Designing a nanobody against a bacterial HicB family protein

The binder covers a patch of the target, a bacterial HicB family protein, where a helix lies beside strands and loops. This surface mixes hydrophobic and charged side chains.

Target sequence: MNFKIEIEREDDGRWIAEVPDLPGVMTYGKSRDEAMAHVQALALRVLADRLDHAETAPDPLSVTFKAA

Starting nanobody, 126 residues: QVQLQESGGGLVQAGGSLRLSCAASERTDDIYTVGWFRQGPGKEREFAAAIDWRDGSTYYADSVKGRFTISRDNDKNTVYLQMNSLKPDDTAVYYCAASRFYLPGLVGIQAVYDYWGQGTQVTVSS

Predicted structure:
């Protein structure tokens, strides 16, 4: 699974990061590095939740993040 | 380390009201979302309501819409859940939870909440 991270600075100086292919996965950080770390952590928690509730046997997965 | 403490639970007759409180132990500037979850007898823990700490947006499970109101008091680091028109099916342990993430599409996913209270019992008698 290859996920694109979109990240930008907002007018108030905070950074917002988003993974568009995972609906609802967006969050803030006080720096670009913090927003990048937070959005990846959130994405992994969402993916873990999906695995815990999967109705079929999952194949082994590989997760890659790429920043824009 | 943020600690959450719920209060305001108790026994109430059907049709009655209760207000739950969730107090944070310290300043919570890195908290973006506070939510309430509940676990009824023999049931899995489920989402009830959430509030976005920054913009005040509120979210409700369908089972509580129109009866429950979530609100906040930033000066007291406290979130409230006003529960009106209570039904026996609302009987549960109610848990306060907080997340450092902005969560509007994910408010119901327990795995995205970082901090949890110990719960307060609400019992609604018929």
């Amino acid at each position: 699974m290859n996920f694109k991270i979109e990240i930008e600075r907002e007018d108030d100086g905070r950074w917002i990061a988003e993974v568009p292919d995972l609906p609802g996965v967006m969050t803030y950080g006080k720096s670009r590095d913090e927003a990048m770390a937070h959005v990846q952590a959130l994405a992994l928690r969402v993916l873990a939740d999906r695995l815990d509730h999967a109705e079929t046997a999952p194949d082994p997965l590989s997760v890659t993040f790429k920043a824009a | 380390q943020v600690q959450l403490q719920e209060s305001g639970g108790g026994l109430v007759q059907a049709g009655g009201s209760l207000r739950l409180s969730c107090a944070a132990s310290e300043r919570t500037d890195d908290i973006y979302t506070v939510g309430w979850f509940r676990q009824g007898p023999g049931k899995e823990r489920e989402f009830a309501a959430a509030i976005d700490w920054r913009d005040g947006s509120t979210y409700y499970a369908d089972s509580v819409k129109g009866r429950f109101t979530i609100s906040r008091d930033n000066d007291k680091n406290t979130v409230y859940l006003q529960m009106n028109s209570l039904k026996p099916d609302d009987t549960a342990v109610y848990y306060c939870a907080a997340s450092r993430f902005y969560l509007p599409g994910l408010v119901g996913i327990q795995a995205v909440y970082d901090y949890w209270g110990q719960g307060t019992q609400v019992t609604v008698s018929s």

The target's helix presents Glu34, His38, Ala41, Leu42, Arg45, Val46 and Asp49. Nearby lie its Arg14 and the stretch from Pro23 to Lys30. Numbering is sequential along each chain, not by an antibody scheme.

All structures and outcomes here are a model's predictions, plausible but untested by experiment. Each round makes replacements in the binder's CDR loops and is compared with the current lead, initially the starting nanobody.

Problem: What does Phe101→Tyr do in CDR3?

Solution: Predicted binding is about the same. Phenylalanine rests against the target's His38, Ala41, Leu42 and Arg45, and tyrosine keeps all but Ala41. The site seems to tolerate a hydroxyl on the ring.

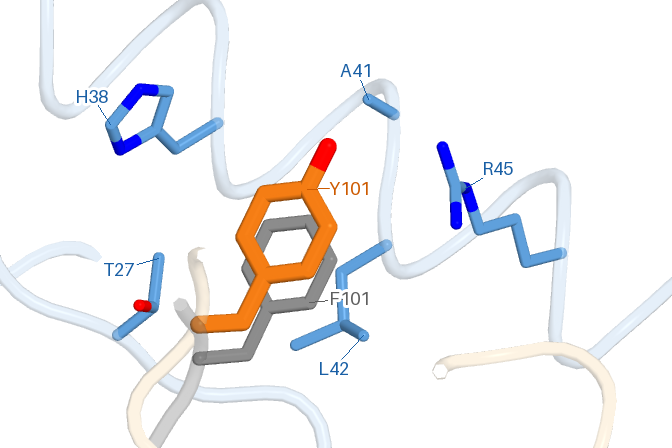
Phe101→Tyr, with the old side chain gray, the new one orange, and target Thr27, His38, Ala41, Leu42 and Arg45 blue. Dashes in these pictures mark polar contacts in a single prediction; some don't hold up in repeat predictions, and the text doesn't count them.

Problem: How does Arg100→Ile fare in CDR3?

Solution: The score is essentially unchanged. Arginine sits near the target's Arg45, also positive, while isoleucine makes no lasting contact. Removing that likely repulsion is not enough here.

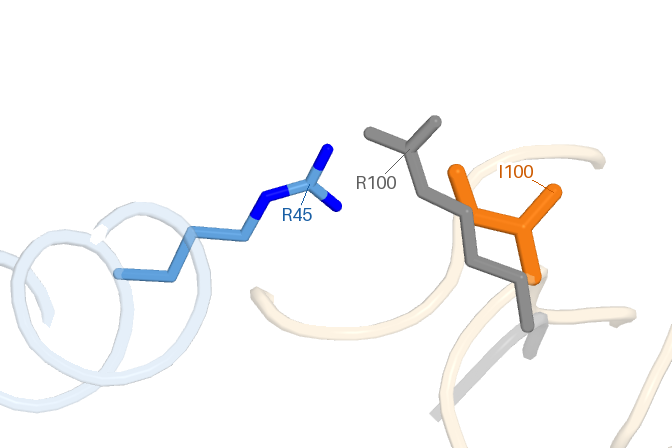
Arg100→Ile beside target Arg45.

Problem: What follows from Leu106→Ile in CDR3?

Solution: It ties with the current lead. Leucine lies against the target's Gly24, Val25, Leu42 and Val46. Isoleucine, branching nearer the backbone, reaches only Gly24 and Val46, while binder Tyr102 gains contact with target Thr27. Either aliphatic shape appears acceptable.

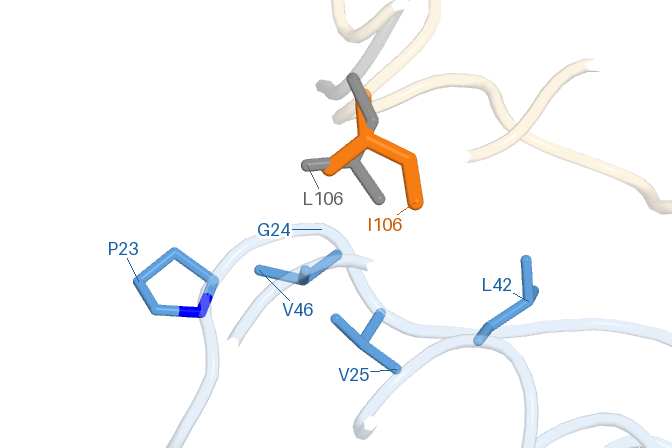
Leu106→Ile among target Pro23, Gly24, Val25, Leu42 and Val46.

Problem: What happens with Tyr32→His in CDR1?

Solution: Predicted binding holds level. The smaller, polar histidine gives up tyrosine's packing on target Tyr28, and binder Tyr102 again picks up target Thr27. The lost contact seems dispensable.

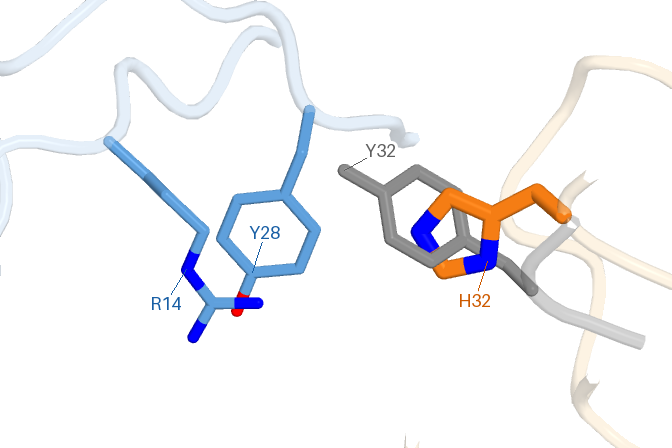
Tyr32→His near target Arg14 and Tyr28.

Problem: How does Phe101→Leu compare?

Solution: It is predicted to bind more weakly. The model no longer places the binder reliably, so leucine's contacts are unknown. Since tyrosine is tolerated, the helix surface from target His38 to Arg45 probably favors a broad, flat ring.

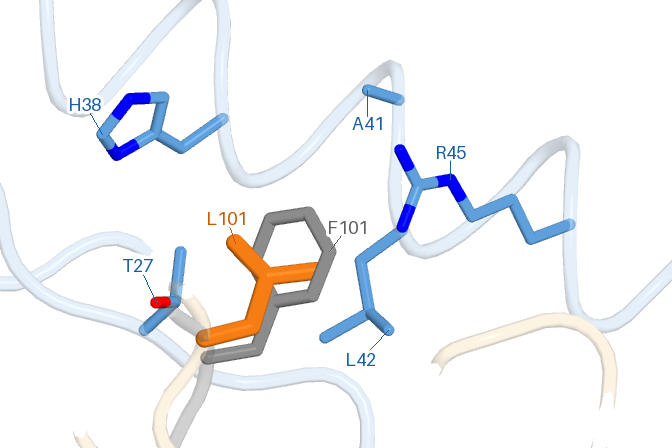
Phe101→Leu with target Thr27, His38, Ala41, Leu42 and Arg45.

Problem: What comes of Val112→Trp in CDR3?

Solution: This variant is inferior by the score. Valine makes a compact hydrophobic contact with target Leu42, whereas tryptophan leaves the docking uncertain. Its large ring may not fit against the helix.

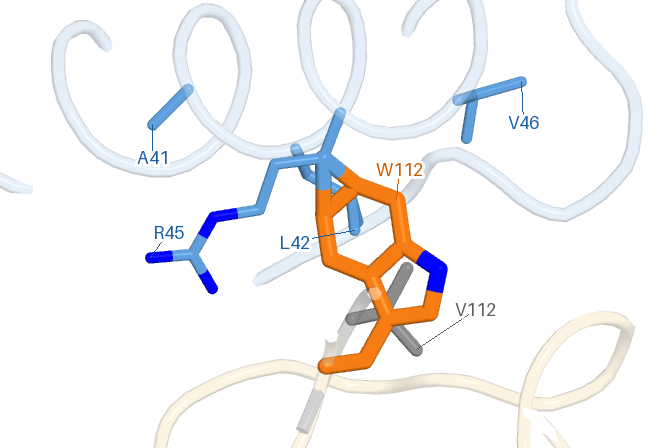
Val112→Trp facing target Ala41, Leu42, Arg45 and Val46.

Problem: What is the effect of Tyr32→Phe + Arg54→Pro, in CDR1 and CDR2?

Solution: The score barely moves. Position 32 lets go of target Tyr28, and position 54 loses both its packing and its charge conflict with target Arg14. Losses and relief may cancel, or neither may matter much.

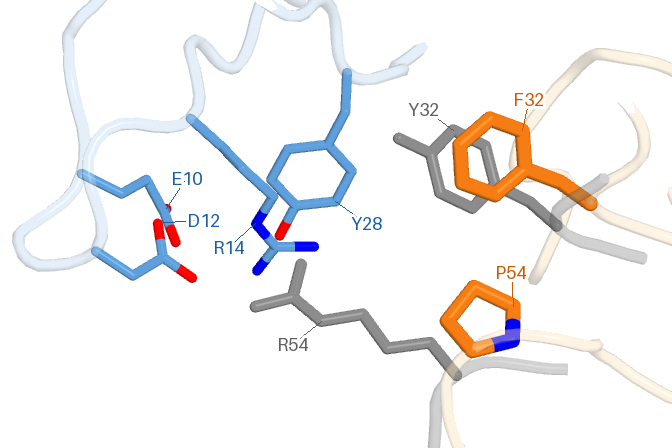
Tyr32→Phe + Arg54→Pro near target Glu10, Asp12, Arg14 and Tyr28.

Problem: And Tyr32→Met?

Solution: Predicted binding stays comparable. Flexible methionine finds no stable partner in place of target Tyr28, further suggesting that this ring contact contributes little. The starting nanobody remains the current lead.

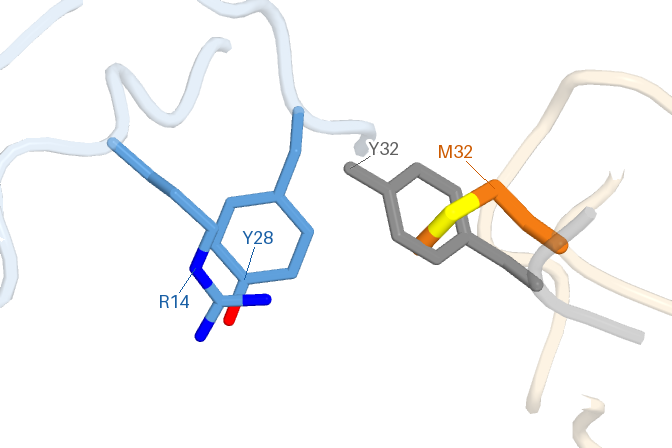
Tyr32→Met near target Arg14 and Tyr28.

Problem: What does Pro104→Phe do in CDR3?

Solution: The design is predicted to bind more tightly and becomes the current lead. Proline has no persistent target contact, but phenylalanine reaches Met26 and Tyr28 on the target's strand. Covering these largely nonpolar side chains plausibly outweighs binder Leu103 losing contact with target Leu42.

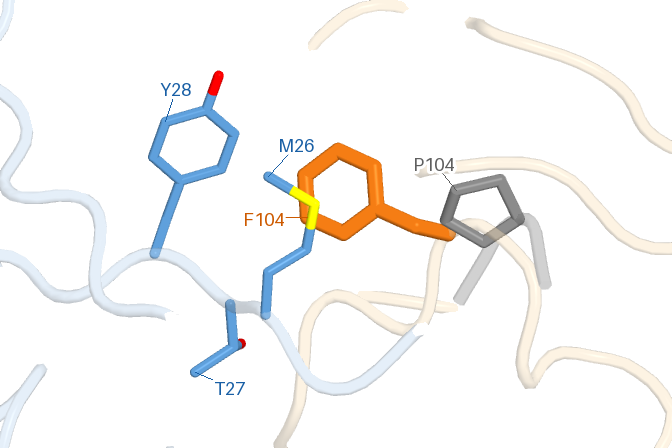
Pro104→Phe with target Met26, Thr27 and Tyr28.

Problem: How does Leu106→Tyr fare?

Solution: Weaker binding is predicted, with no dependable placement of the binder. Leucine occupies the hydrophobic space between the target's Gly24–Val25 loop and its helix. Isoleucine is tolerated there, so tyrosine is probably too large or too polar.

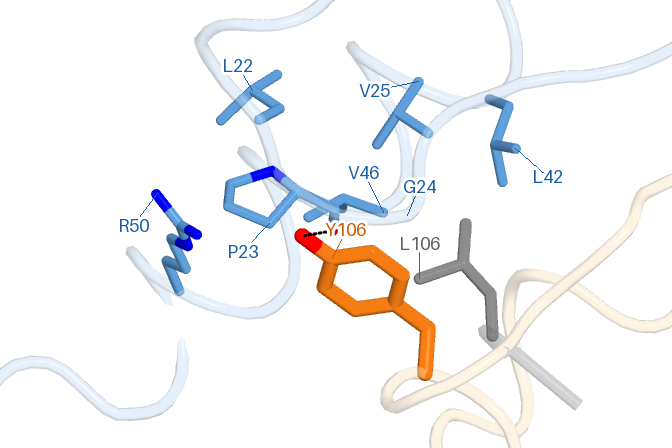
Leu106→Tyr among target Gly24, Val25, Leu42, Val46 and Arg50.

Problem: What results from Ala111→Trp + Asp114→Tyr in CDR3?

Solution: By the score, the pair is inferior. In the current lead, Ala111 hydrogen-bonds through its backbone to target Arg45, and Asp114 forms a salt bridge with it. The variant's docking is unresolved. Added bulk may disturb this arrangement, but neither replacement can be singled out.

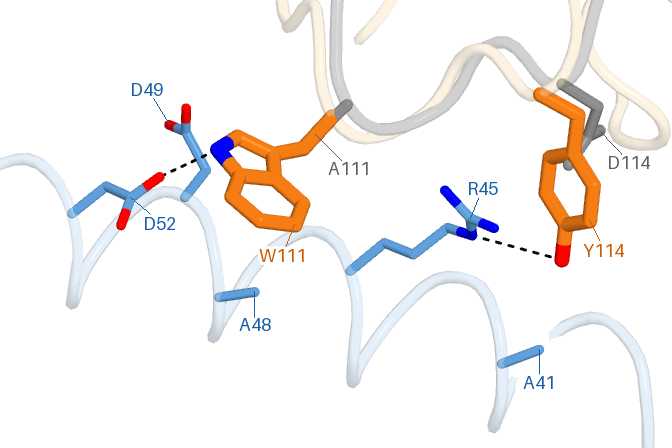
Ala111→Trp + Asp114→Tyr near target Ala41, Arg45, Ala48 and Asp49.

Problem: What about Tyr32→Arg?

Solution: It scores on a par with the current lead, where Tyr32 now only brushes the target's Lys30, Glu34 and His38. Arginine forms a salt bridge with Glu34 but also approaches the positive Lys30, so attraction and repulsion may offset each other.

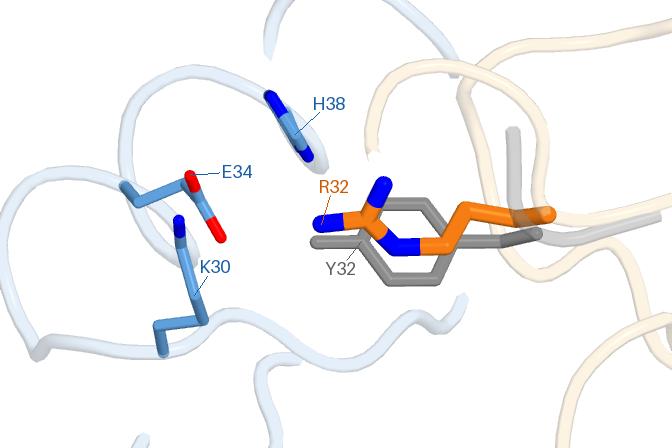
Tyr32→Arg with target Lys30, Glu34 and His38.

Problem: What does Asp114→Thr do?

Solution: Predicted binding is little changed. The salt bridge to target Arg45 dwindles to a glancing contact, and binder Leu106 loses target Val46. Binder Arg100 also stops crowding Arg45, which may compensate. The bridge appears nonessential in this setting.

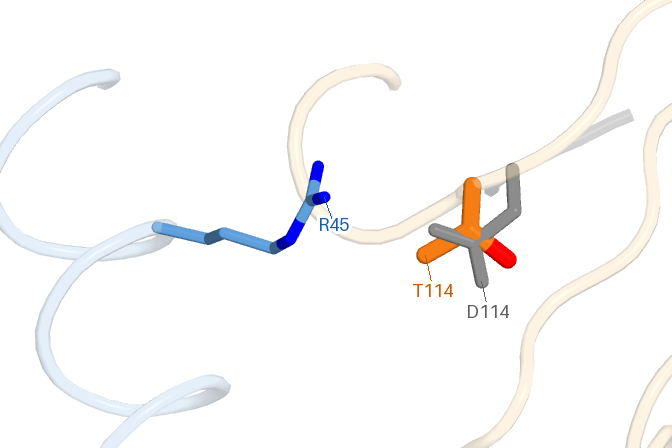
Asp114→Thr beside target Arg45.

Problem: What follows from Arg100→Pro?

Solution: Much tighter binding is predicted, and this becomes the current lead, retaining Phe104. The charge conflict with target Arg45 disappears, while proline merely grazes target His38. Elsewhere, binder Tyr32 hydrogen-bonds to target Glu34 and binder Asp55 forms a salt bridge with target Arg14, though binder Arg54 nears the like-charged target Lys30.

Isoleucine also removed the charge, without benefit, albeit before Phe104 was present. Proline's rigid backbone may therefore help by holding CDR3 in a suitable shape.

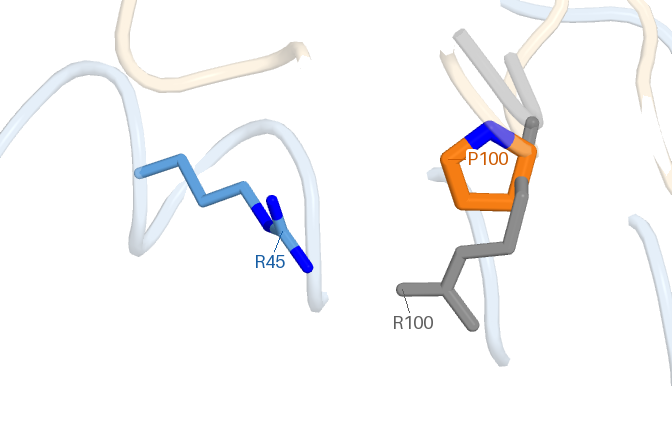
Arg100→Pro beside target Arg45.

Problem: How does Tyr113→Gln + Asp114→Trp compare in CDR3?

Solution: It is far inferior by the score, and the binder's position becomes uncertain. The replacements remove a ring that skims target Arg45 and the acid that pairs with it. Threonine was tolerated at 114 earlier, so tryptophan's bulk or a lost structural role for Tyr113 may be responsible.

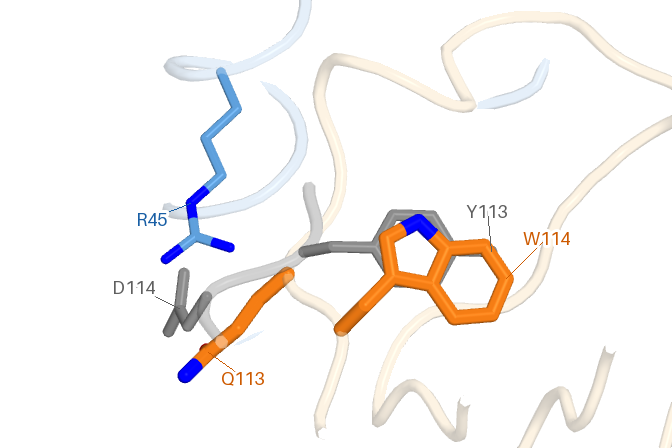
Tyr113→Gln + Asp114→Trp near target Arg45.

Problem: What happens with Phe101→Tyr + Gly108→Pro in CDR3?

Solution: The pair is predicted to bind much more weakly. Tyrosine keeps phenylalanine's helix contacts, and position 108 has no firm target contact before or after, but binder Asp55 loses its salt bridge to target Arg14. As tyrosine alone was harmless earlier, proline may be distorting a loop that needs glycine's flexibility, though it is not tested alone.

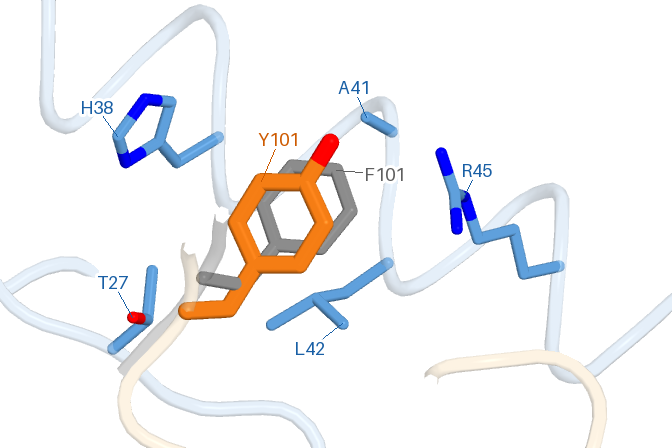
Phe101→Tyr with target Thr27, His38, Ala41, Leu42 and Arg45.

Problem: What is the effect of Asp52→Asn + Phe101→Tyr, in CDR2 and CDR3?

Solution: The pair is superior by the score, and both replacements are kept. Tyr101 preserves the ring's packing and adds a hydrogen bond to target Arg45. Binder Tyr32 settles against target Glu34 and His38, and binder Leu103 regains target Leu42, while binder Ile109 leaves target Asp49.

Binder position 52 has no stable target contact as either residue, so any effect is probably indirect. Tyrosine alone made no difference in the starting design, and the credit cannot be assigned to either replacement.

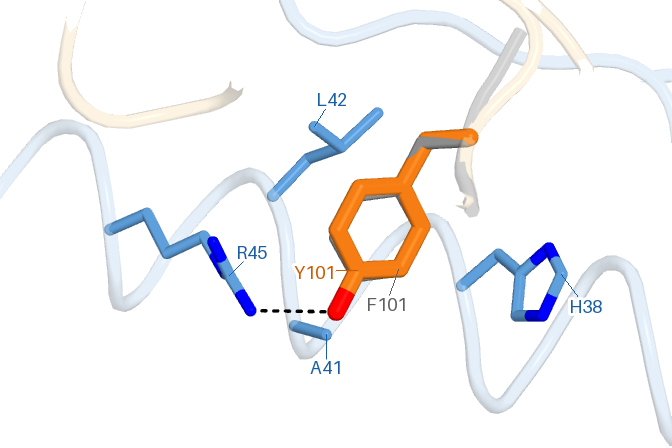
Phe101→Tyr with target His38, Ala41, Leu42 and Arg45.

The best design overall carries Asp52→Asn + Arg100→Pro + Phe101→Tyr + Pro104→Phe. It is predicted to bind far more tightly than the start, with a confidently modelled interface.

Final sequence: QVQLQESGGGLVQAGGSLRLSCAASERTDDIYTVGWFRQGPGKEREFAAAINWRDGSTYYADSVKGRFTISRDNDKNTVYLQMNSLKPDDTAVYYCAASPYYLFGLVGIQAVYDYWGQGTQVTVSS

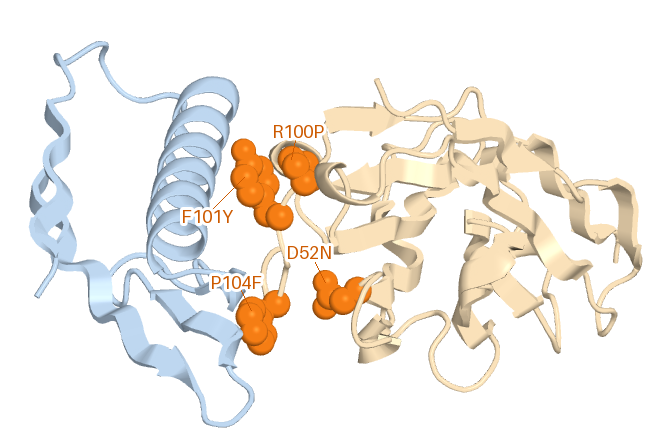
The whole final complex, with the target pale blue, the binder pale orange and side chains that differ from the start as orange spheres.

For this target, the predictions favor a largely hydrophobic CDR3 spanning helix and strand. That means an aromatic ring at binder position 101 against the target's His38 to Arg45 surface, phenylalanine at 104 over target Met26 and Tyr28, and aliphatic side chains at 106 and 112 near target Val46 and Leu42. Binder Tyr102 holds target Thr27 through a backbone hydrogen bond, and proline is favored at 100.

Around this core, binder Tyr32 meets target Glu34, binder Asp55 pairs with target Arg14, and binder Ala111 and Asp114 engage target Arg45. Position 32 accepted varied side chains in earlier leads, and 114 accepted threonine.

The predictions argue against leucine at 101 and large rings at 106 or 112. Large rings at 111 or 114, glutamine at 113 and proline at 108 also warrant caution, although each was tried only alongside another replacement.